A nanobody against a Campylobacter tetratricopeptide repeat protein

A phenylalanine on one helix of the target, a tetratricopeptide repeat protein from Campylobacter, sat in the middle of the binding site, with four side chains of the starting nanobody gathered around it.

Target sequence: MQKDLMSCYAGFGDTLYKMGDFNGAYVKHAVAFGICEEVFGTDGVNLLRAKYYALMAGDLAGLGNKKEALQNYEKALKIANKILEKNGDKHAKSLKAELESKIKEL

Starting nanobody: EVQLVESGGGVVQPGGSLRLSCAASGFTVSGSYMEWVRQAPGKGPEWVSSIFGSIGETLYADSVKGRFTISRDNSKNTLYLQMNSLRPEDTALYYCARNVSMWGFDFGGDDYYSSQGTLVTVSS

That residue was Phe12, counting sequentially along each chain, with no antibody numbering scheme. The binder met it with Phe52, Ile55, Glu57 and Leu59, in and just after CDR2, while Tyr33 and Trp47 engaged the target's Thr15. From CDR3, Trp103 and Phe107 reached target Leu48, Lys51 and Leu55 on another helix.

All structures and binding outcomes here were computed predictions, and none was measured. Each step was made from the baseline, meaning the best design up to that point, and compared with it.

Step 1. Predicted affinity after the paired swaps Ser54Thr and Leu59Gln stood below that of the baseline. Ser54 had rested against target Leu5 and Cys8, and Leu59 against Phe12, Thr15, Leu16 and Met19. The variant could not be placed reliably. A polar amide may have suited that greasy patch poorly, but the two swaps could not be judged separately.

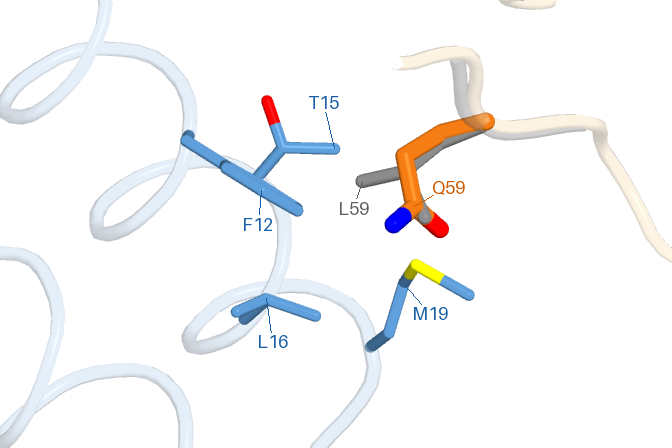
Leu59Gln laid onto the earlier pose, with the old side chain gray, the new one orange, and target Phe12, Thr15, Leu16 and Met19 blue. Only one of the repeated predictions is pictured each time, with dashes for its possible hydrogen bonds; only those that persist from model to model count as bonds in the text.

Step 2. According to the structural model, Leu59Ile alone decreased binding to the target. No dependable pose emerged to show what became of the leucine's contacts. Isoleucine is just as large and as hydrophobic but branches closer to the backbone, which suggested that the patch around target Leu16 was sensitive to shape.

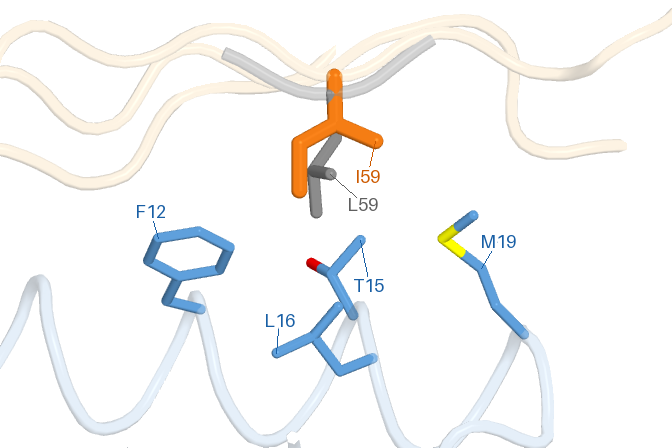
Leu59Ile beside target Phe12, Thr15, Leu16 and Met19.

Step 3. The Phe52Met variant was scored, and the computed verdict was detrimental. The binder's ring had lain across target Cys8, Gly11 and Phe12, where the glycine leaves room for a flat group to approach the helix. A flexible methionine probably covered that surface less well, though the variant's position was uncertain.

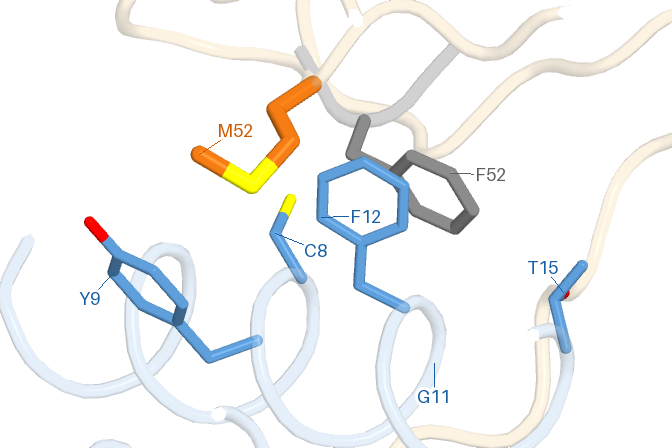
Phe52Met with target Cys8, Tyr9, Gly11, Phe12 and Thr15.

Step 4. After Phe52Asn, modelled affinity fell short of the baseline's. The complex was too uncertain for new contacts to be read. Asparagine is small and polar, so it would presumably have given up the ring's packing over target Gly11 and Phe12 while being costlier to remove from water.

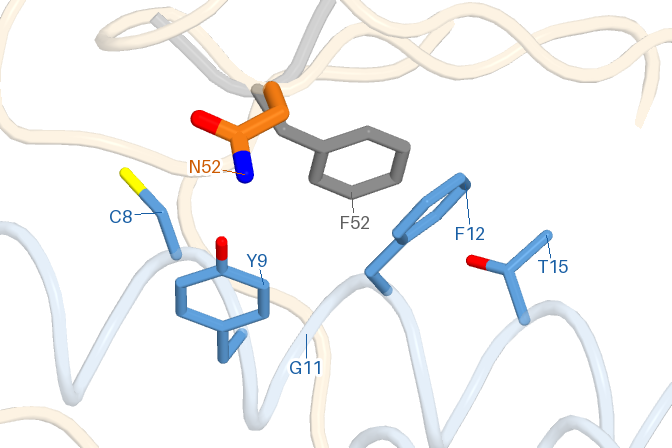
Phe52Asn facing target Cys8, Gly11, Phe12 and Thr15.

Step 5. In the model, Glu57His weakened binding. The glutamate had leaned on target Phe12, perhaps through its methylene groups, and the histidine variant had no trustworthy pose. That contact did little to explain the loss, which could have reflected either shape or charge.

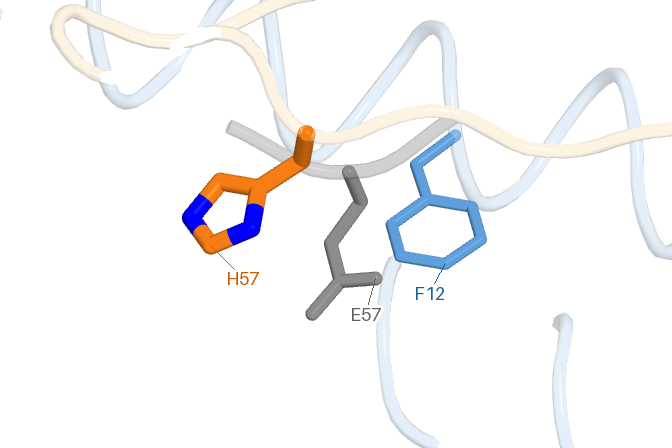
Glu57His next to target Phe12.

Step 6. Phe52Leu together with Trp103Asp was predicted to be detrimental. The pair removed one aromatic ring from target Cys8, Gly11 and Phe12 and another from Lys51 and Leu55, and no clear binding arrangement remained. Losing Phe52 fitted the earlier results at that position, but neither swap was isolated here.

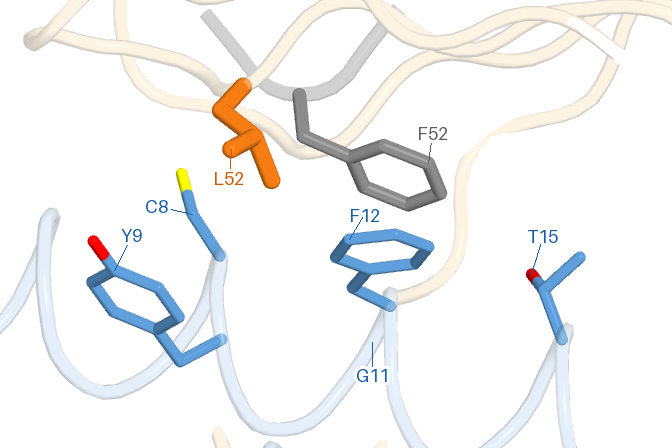
Phe52Leu among target Cys8, Tyr9, Gly11, Phe12 and Thr15.

Step 7. With Ser32Asn, in CDR1, expected affinity was lower than the baseline's. The serine had only grazed target Cys8, and the asparagine variant was not docked with any confidence. So faint a starting contact offered no real explanation.

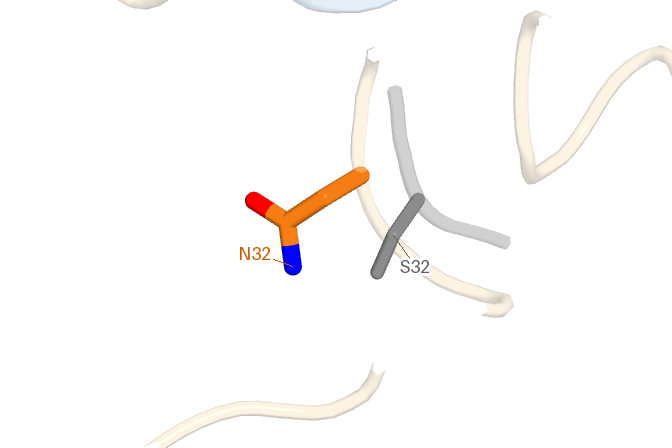
Ser32Asn, with no target residue near enough to be drawn.

Step 8. The model indicated that Phe52Ile reduced binding. The packing on target Cys8, Gly11 and Phe12 again gave way to an unresolved pose. Taken with the methionine result, this implied that hydrophobicity was not enough at binder position 52, and that the ring's breadth or flatness mattered.

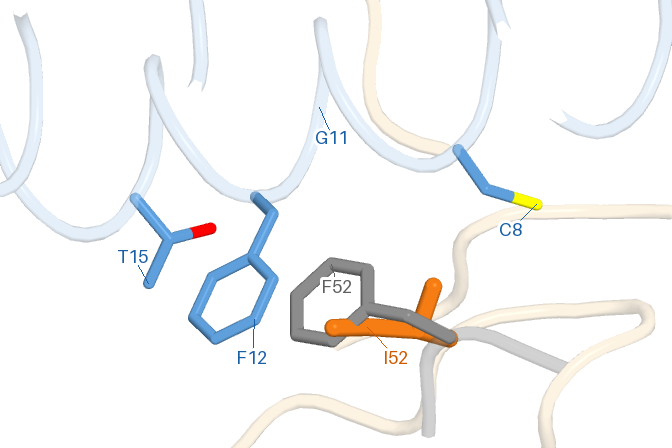
Phe52Ile beside target Cys8, Gly11, Phe12 and Thr15.

Step 9. For Gly31Ile the computed verdict was beneficial, and the variant became the baseline. The glycine had merely brushed target Asp4 and Cys8, whereas isoleucine packed against Asp4. Elsewhere, the backbone of binder Met102 gained a hydrogen bond to target Asp14, while Phe52 left target Cys8 and Ser54 left target Leu5. The gain may therefore have come from both the added side chain and a small resettling of the nanobody.

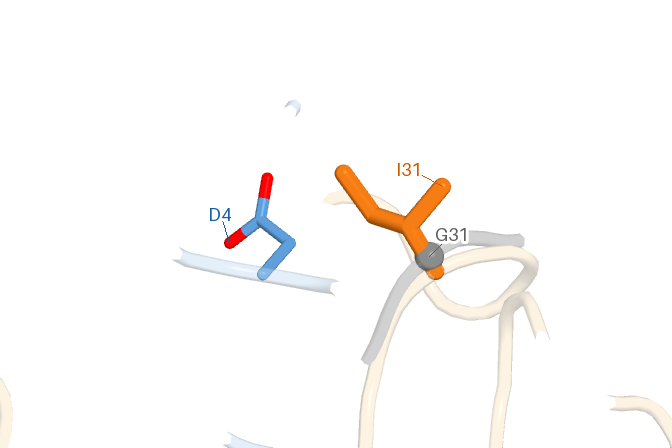
Gly31Ile next to target Asp4.

Step 10. Predicted affinity after Trp103His stood about level with the baseline's, and the swap was not kept. The tryptophan, by now against target Leu55 and Glu98, gave way to a histidine with no stable partner. Hydrogen bonds from binder Ser101 and the Met102 backbone to target Asp14 also disappeared. The contacts did not reveal why these losses cost so little.

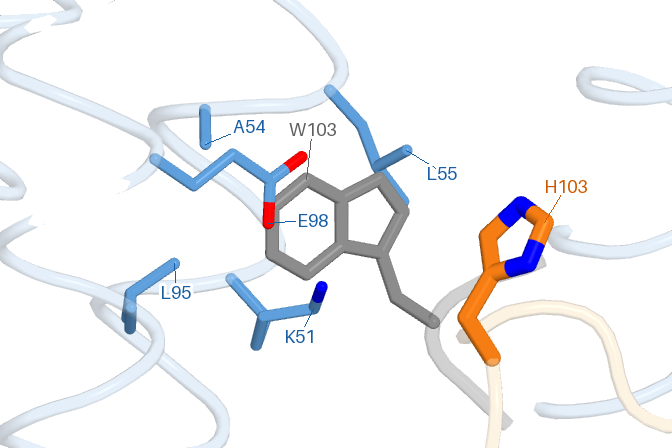
Trp103His with target Lys51, Ala54, Leu55, Leu95 and Glu98.

Step 11. According to the structural model, Ser32Lys increased binding, and it was carried forward with Ile31. In place of the serine's glancing touch on target Cys8, the lysine formed a salt bridge with target Asp4. Its reach and positive charge plausibly accounted for the gain, since the shorter, neutral asparagine had not helped here.

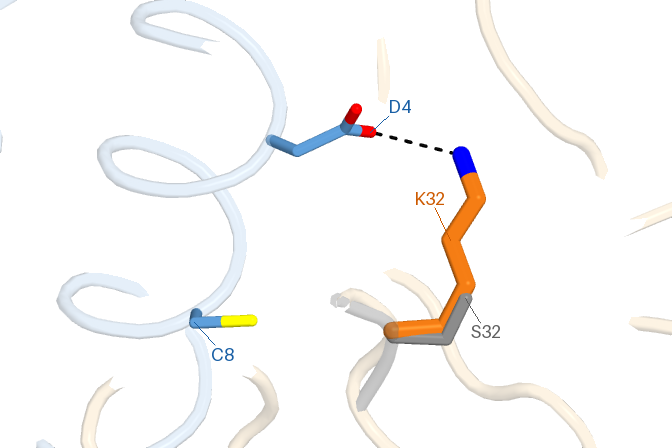
Ser32Lys with target Asp4 and Cys8.

Step 12. The Ile55Arg variant was computed to be strongly detrimental. The isoleucine had nestled against target Cys8, Tyr9 and Phe12, and with arginine the model found no convincing complex. A long, charged side chain was probably hard to accommodate on that largely nonpolar surface.

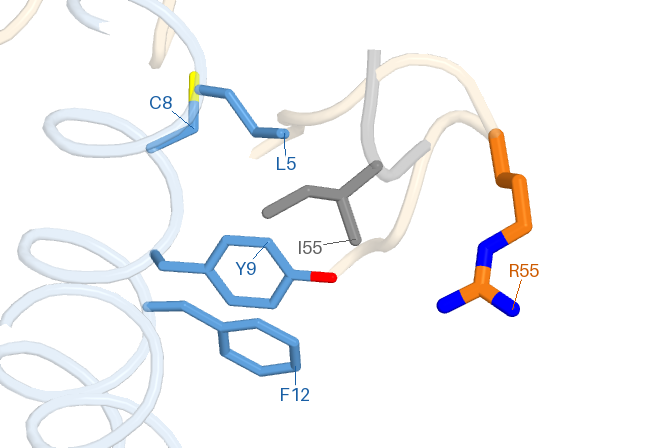
Ile55Arg laid onto the earlier pose, with target Leu5, Cys8, Tyr9 and Phe12.

Step 13. Modelled affinity after Glu57Lys and Ser101Ile lay far below the baseline's. Glu57 had touched target Phe12 and Ser101 target Ala10, and neither replacement could be located reliably. The charge reversal, the extra branched bulk close to the helix, or both may have been responsible.

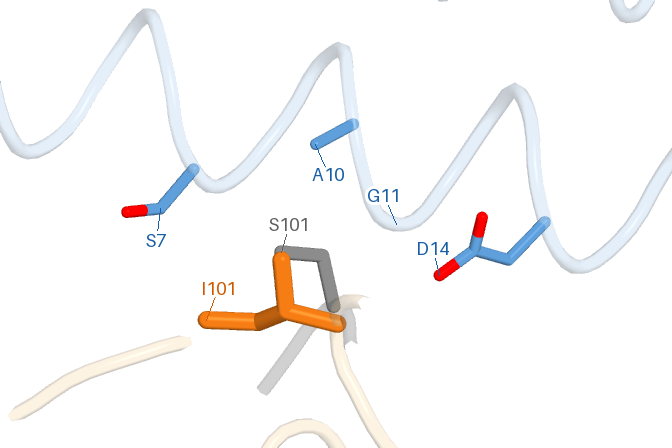
Ser101Ile facing target Ser7, Ala10, Gly11 and Asp14.

Step 14. Leu59Ile, repeated on the current baseline, sharply decreased predicted binding. This time there was a pose to inspect. Isoleucine kept target Phe12 and Thr15 but missed Leu16 and Met19, and binder Ile55 also came away from Phe12. Moving the branch point apparently shortened the side chain's reach and disturbed the neighbouring packing.

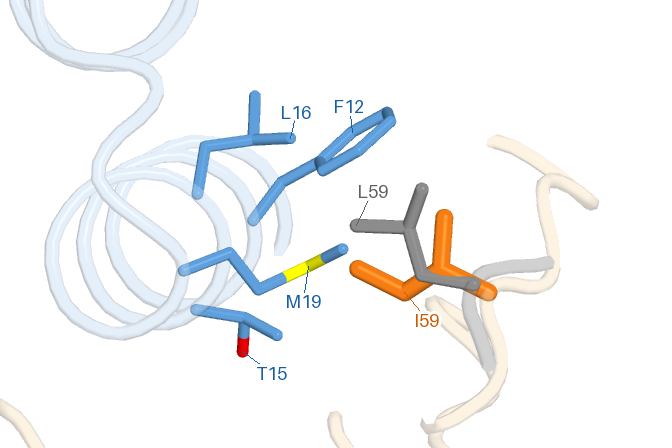
Leu59Ile with target Phe12, Thr15, Leu16 and Met19.

Step 15. Trp103His was scored again, now alongside Lys32, and the predicted effect was inconsequential, so the baseline stayed. The tryptophan had lain on target Lys51 and Leu55. Histidine retained Leu55 and made a backbone hydrogen bond to target Asp14. Two neutral results with different contacts suggested that the large indole was dispensable.

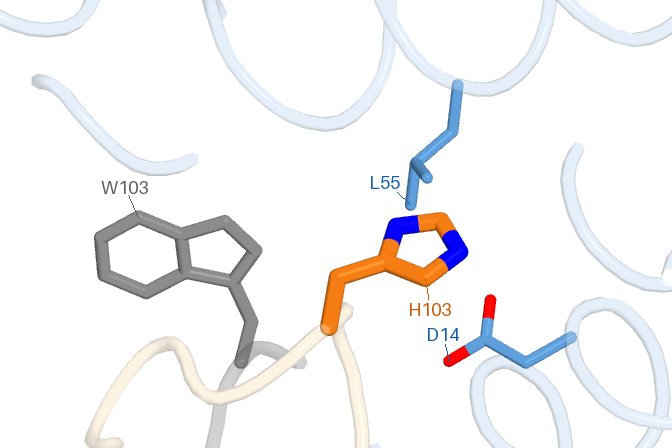
Trp103His with the old binder laid onto the new pose, beside target Asp14 and Leu55.

Step 16. When Phe52Met was repeated, expected affinity dropped far below the baseline's. The ring had been covering target Gly11, Phe12 and Thr15, and the methionine variant once more lacked a credible pose. The added CDR1 contacts evidently could not make up for the aromatic side chain.

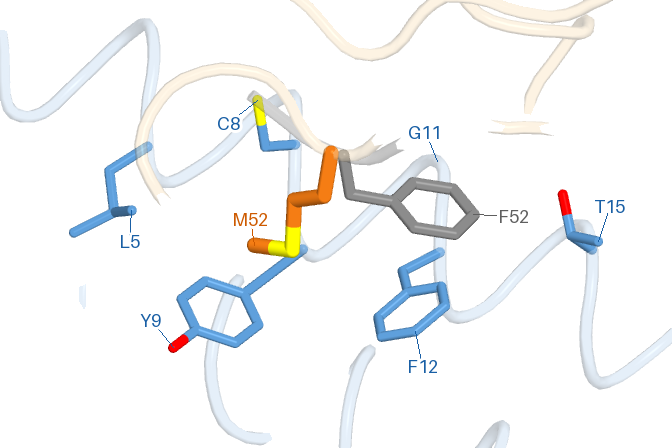
Phe52Met among target Leu5, Cys8, Tyr9, Gly11, Phe12 and Thr15.

Step 17. By the model's account, Asp110His lowered binding. The binder's aspartate had sat near target Asp4, like charge against like, and the histidine made no lasting contact with the target. Relieving that repulsion might have been expected to help, so the contacts did not explain the result. The aspartate may have had a role in shaping CDR3.

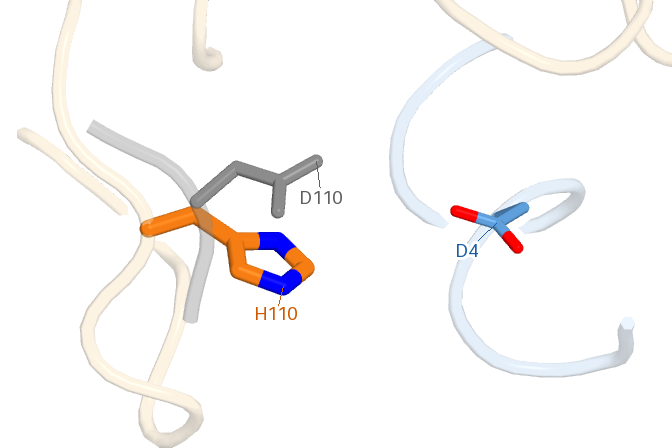
Asp110His with target Asp4.

Step 18. Leu59Ile combined with Ser101Gly was predicted to be highly detrimental. Isoleucine held target Phe12, Thr15 and Met19 but lost Leu16, and glycine traded the serine's packing on target Ala10 for a faint touch on Asp14. Binder Phe52 lost target Thr15 and regained Cys8, Ser54 returned to target Leu5, Ile55 left target Phe12, and Asp110 no longer lay near target Asp4. Leu59Ile alone had already caused a large loss on this baseline, so the glycine's share was unclear.

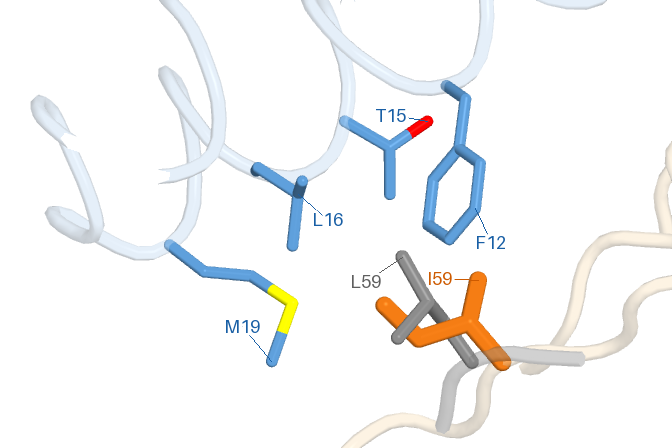
Leu59Ile facing target Phe12, Thr15, Leu16 and Met19.

Step 19. Predicted affinity after Ser101Pro and Trp103Arg stood above the baseline's, and both swaps were kept. Proline preserved the contact with target Ala10 and added Ser7, while arginine gave up the tryptophan's hold on Lys51 and Leu55 without finding a steady partner. Binder Met102 gained packing on target Tyr52, and Phe105 on target Leu95. Proline may have stiffened CDR3 in a useful shape, but neither swap could be credited alone.

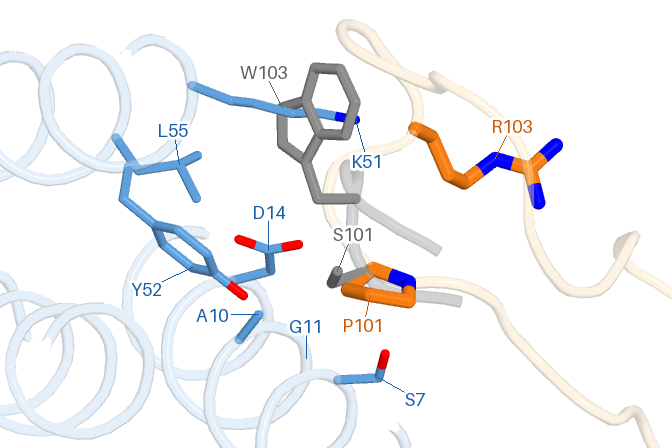
Ser101Pro and Trp103Arg with target Ser7, Ala10, Gly11, Asp14, Lys51, Tyr52 and Leu55.

The best design overall carried Gly31Ile, Ser32Lys, Ser101Pro and Trp103Arg. Its predicted binding was far better than that of the starting nanobody, and its interface was modelled with confidence.

Final nanobody: EVQLVESGGGVVQPGGSLRLSCAASGFTVSIKYMEWVRQAPGKGPEWVSSIFGSIGETLYADSVKGRFTISRDNSKNTLYLQMNSLRPEDTALYYCARNVPMRGFDFGGDDYYSSQGTLVTVSS

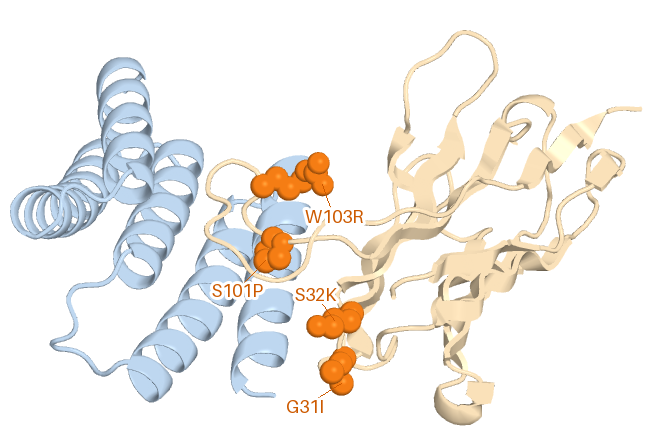
The whole final complex, with the target pale blue, the binder pale orange, and side chains that differ from the start shown as orange spheres.

At the centre of the site, the predictions favored closely fitted nonpolar packing around target Phe12. On the binder, this meant an aromatic ring at position 52 over target Gly11, a hydrophobic isoleucine at 55 against target Cys8 and Tyr9, and leucine at 59 to reach target Leu16 and Met19. Glutamate was preferred to histidine at binder position 57. Tyr33 and Trp47 of the binder engaged target Thr15 in both the first and final designs, but were never varied.

Around that core, the predictions favored isoleucine at binder position 31 to pack on target Asp4, and a positively charged lysine at 32 to pair with it. In the preferred CDR3, Pro101 lay against target Ser7 and Ala10, and the Met102 backbone bonded to target Asp14. The side chains of Met102, Phe105 and Phe107 covered the helical surface around target Lys51. Binder position 103 was more tolerant, accepting histidine or, alongside Pro101, arginine.

The swaps to avoid, on these predictions, were nonaromatic residues at binder position 52, arginine at 55, asparagine at 32 and even the conservative isoleucine at 59. Histidine at 110 was also disfavored, although it removed an apparent charge conflict.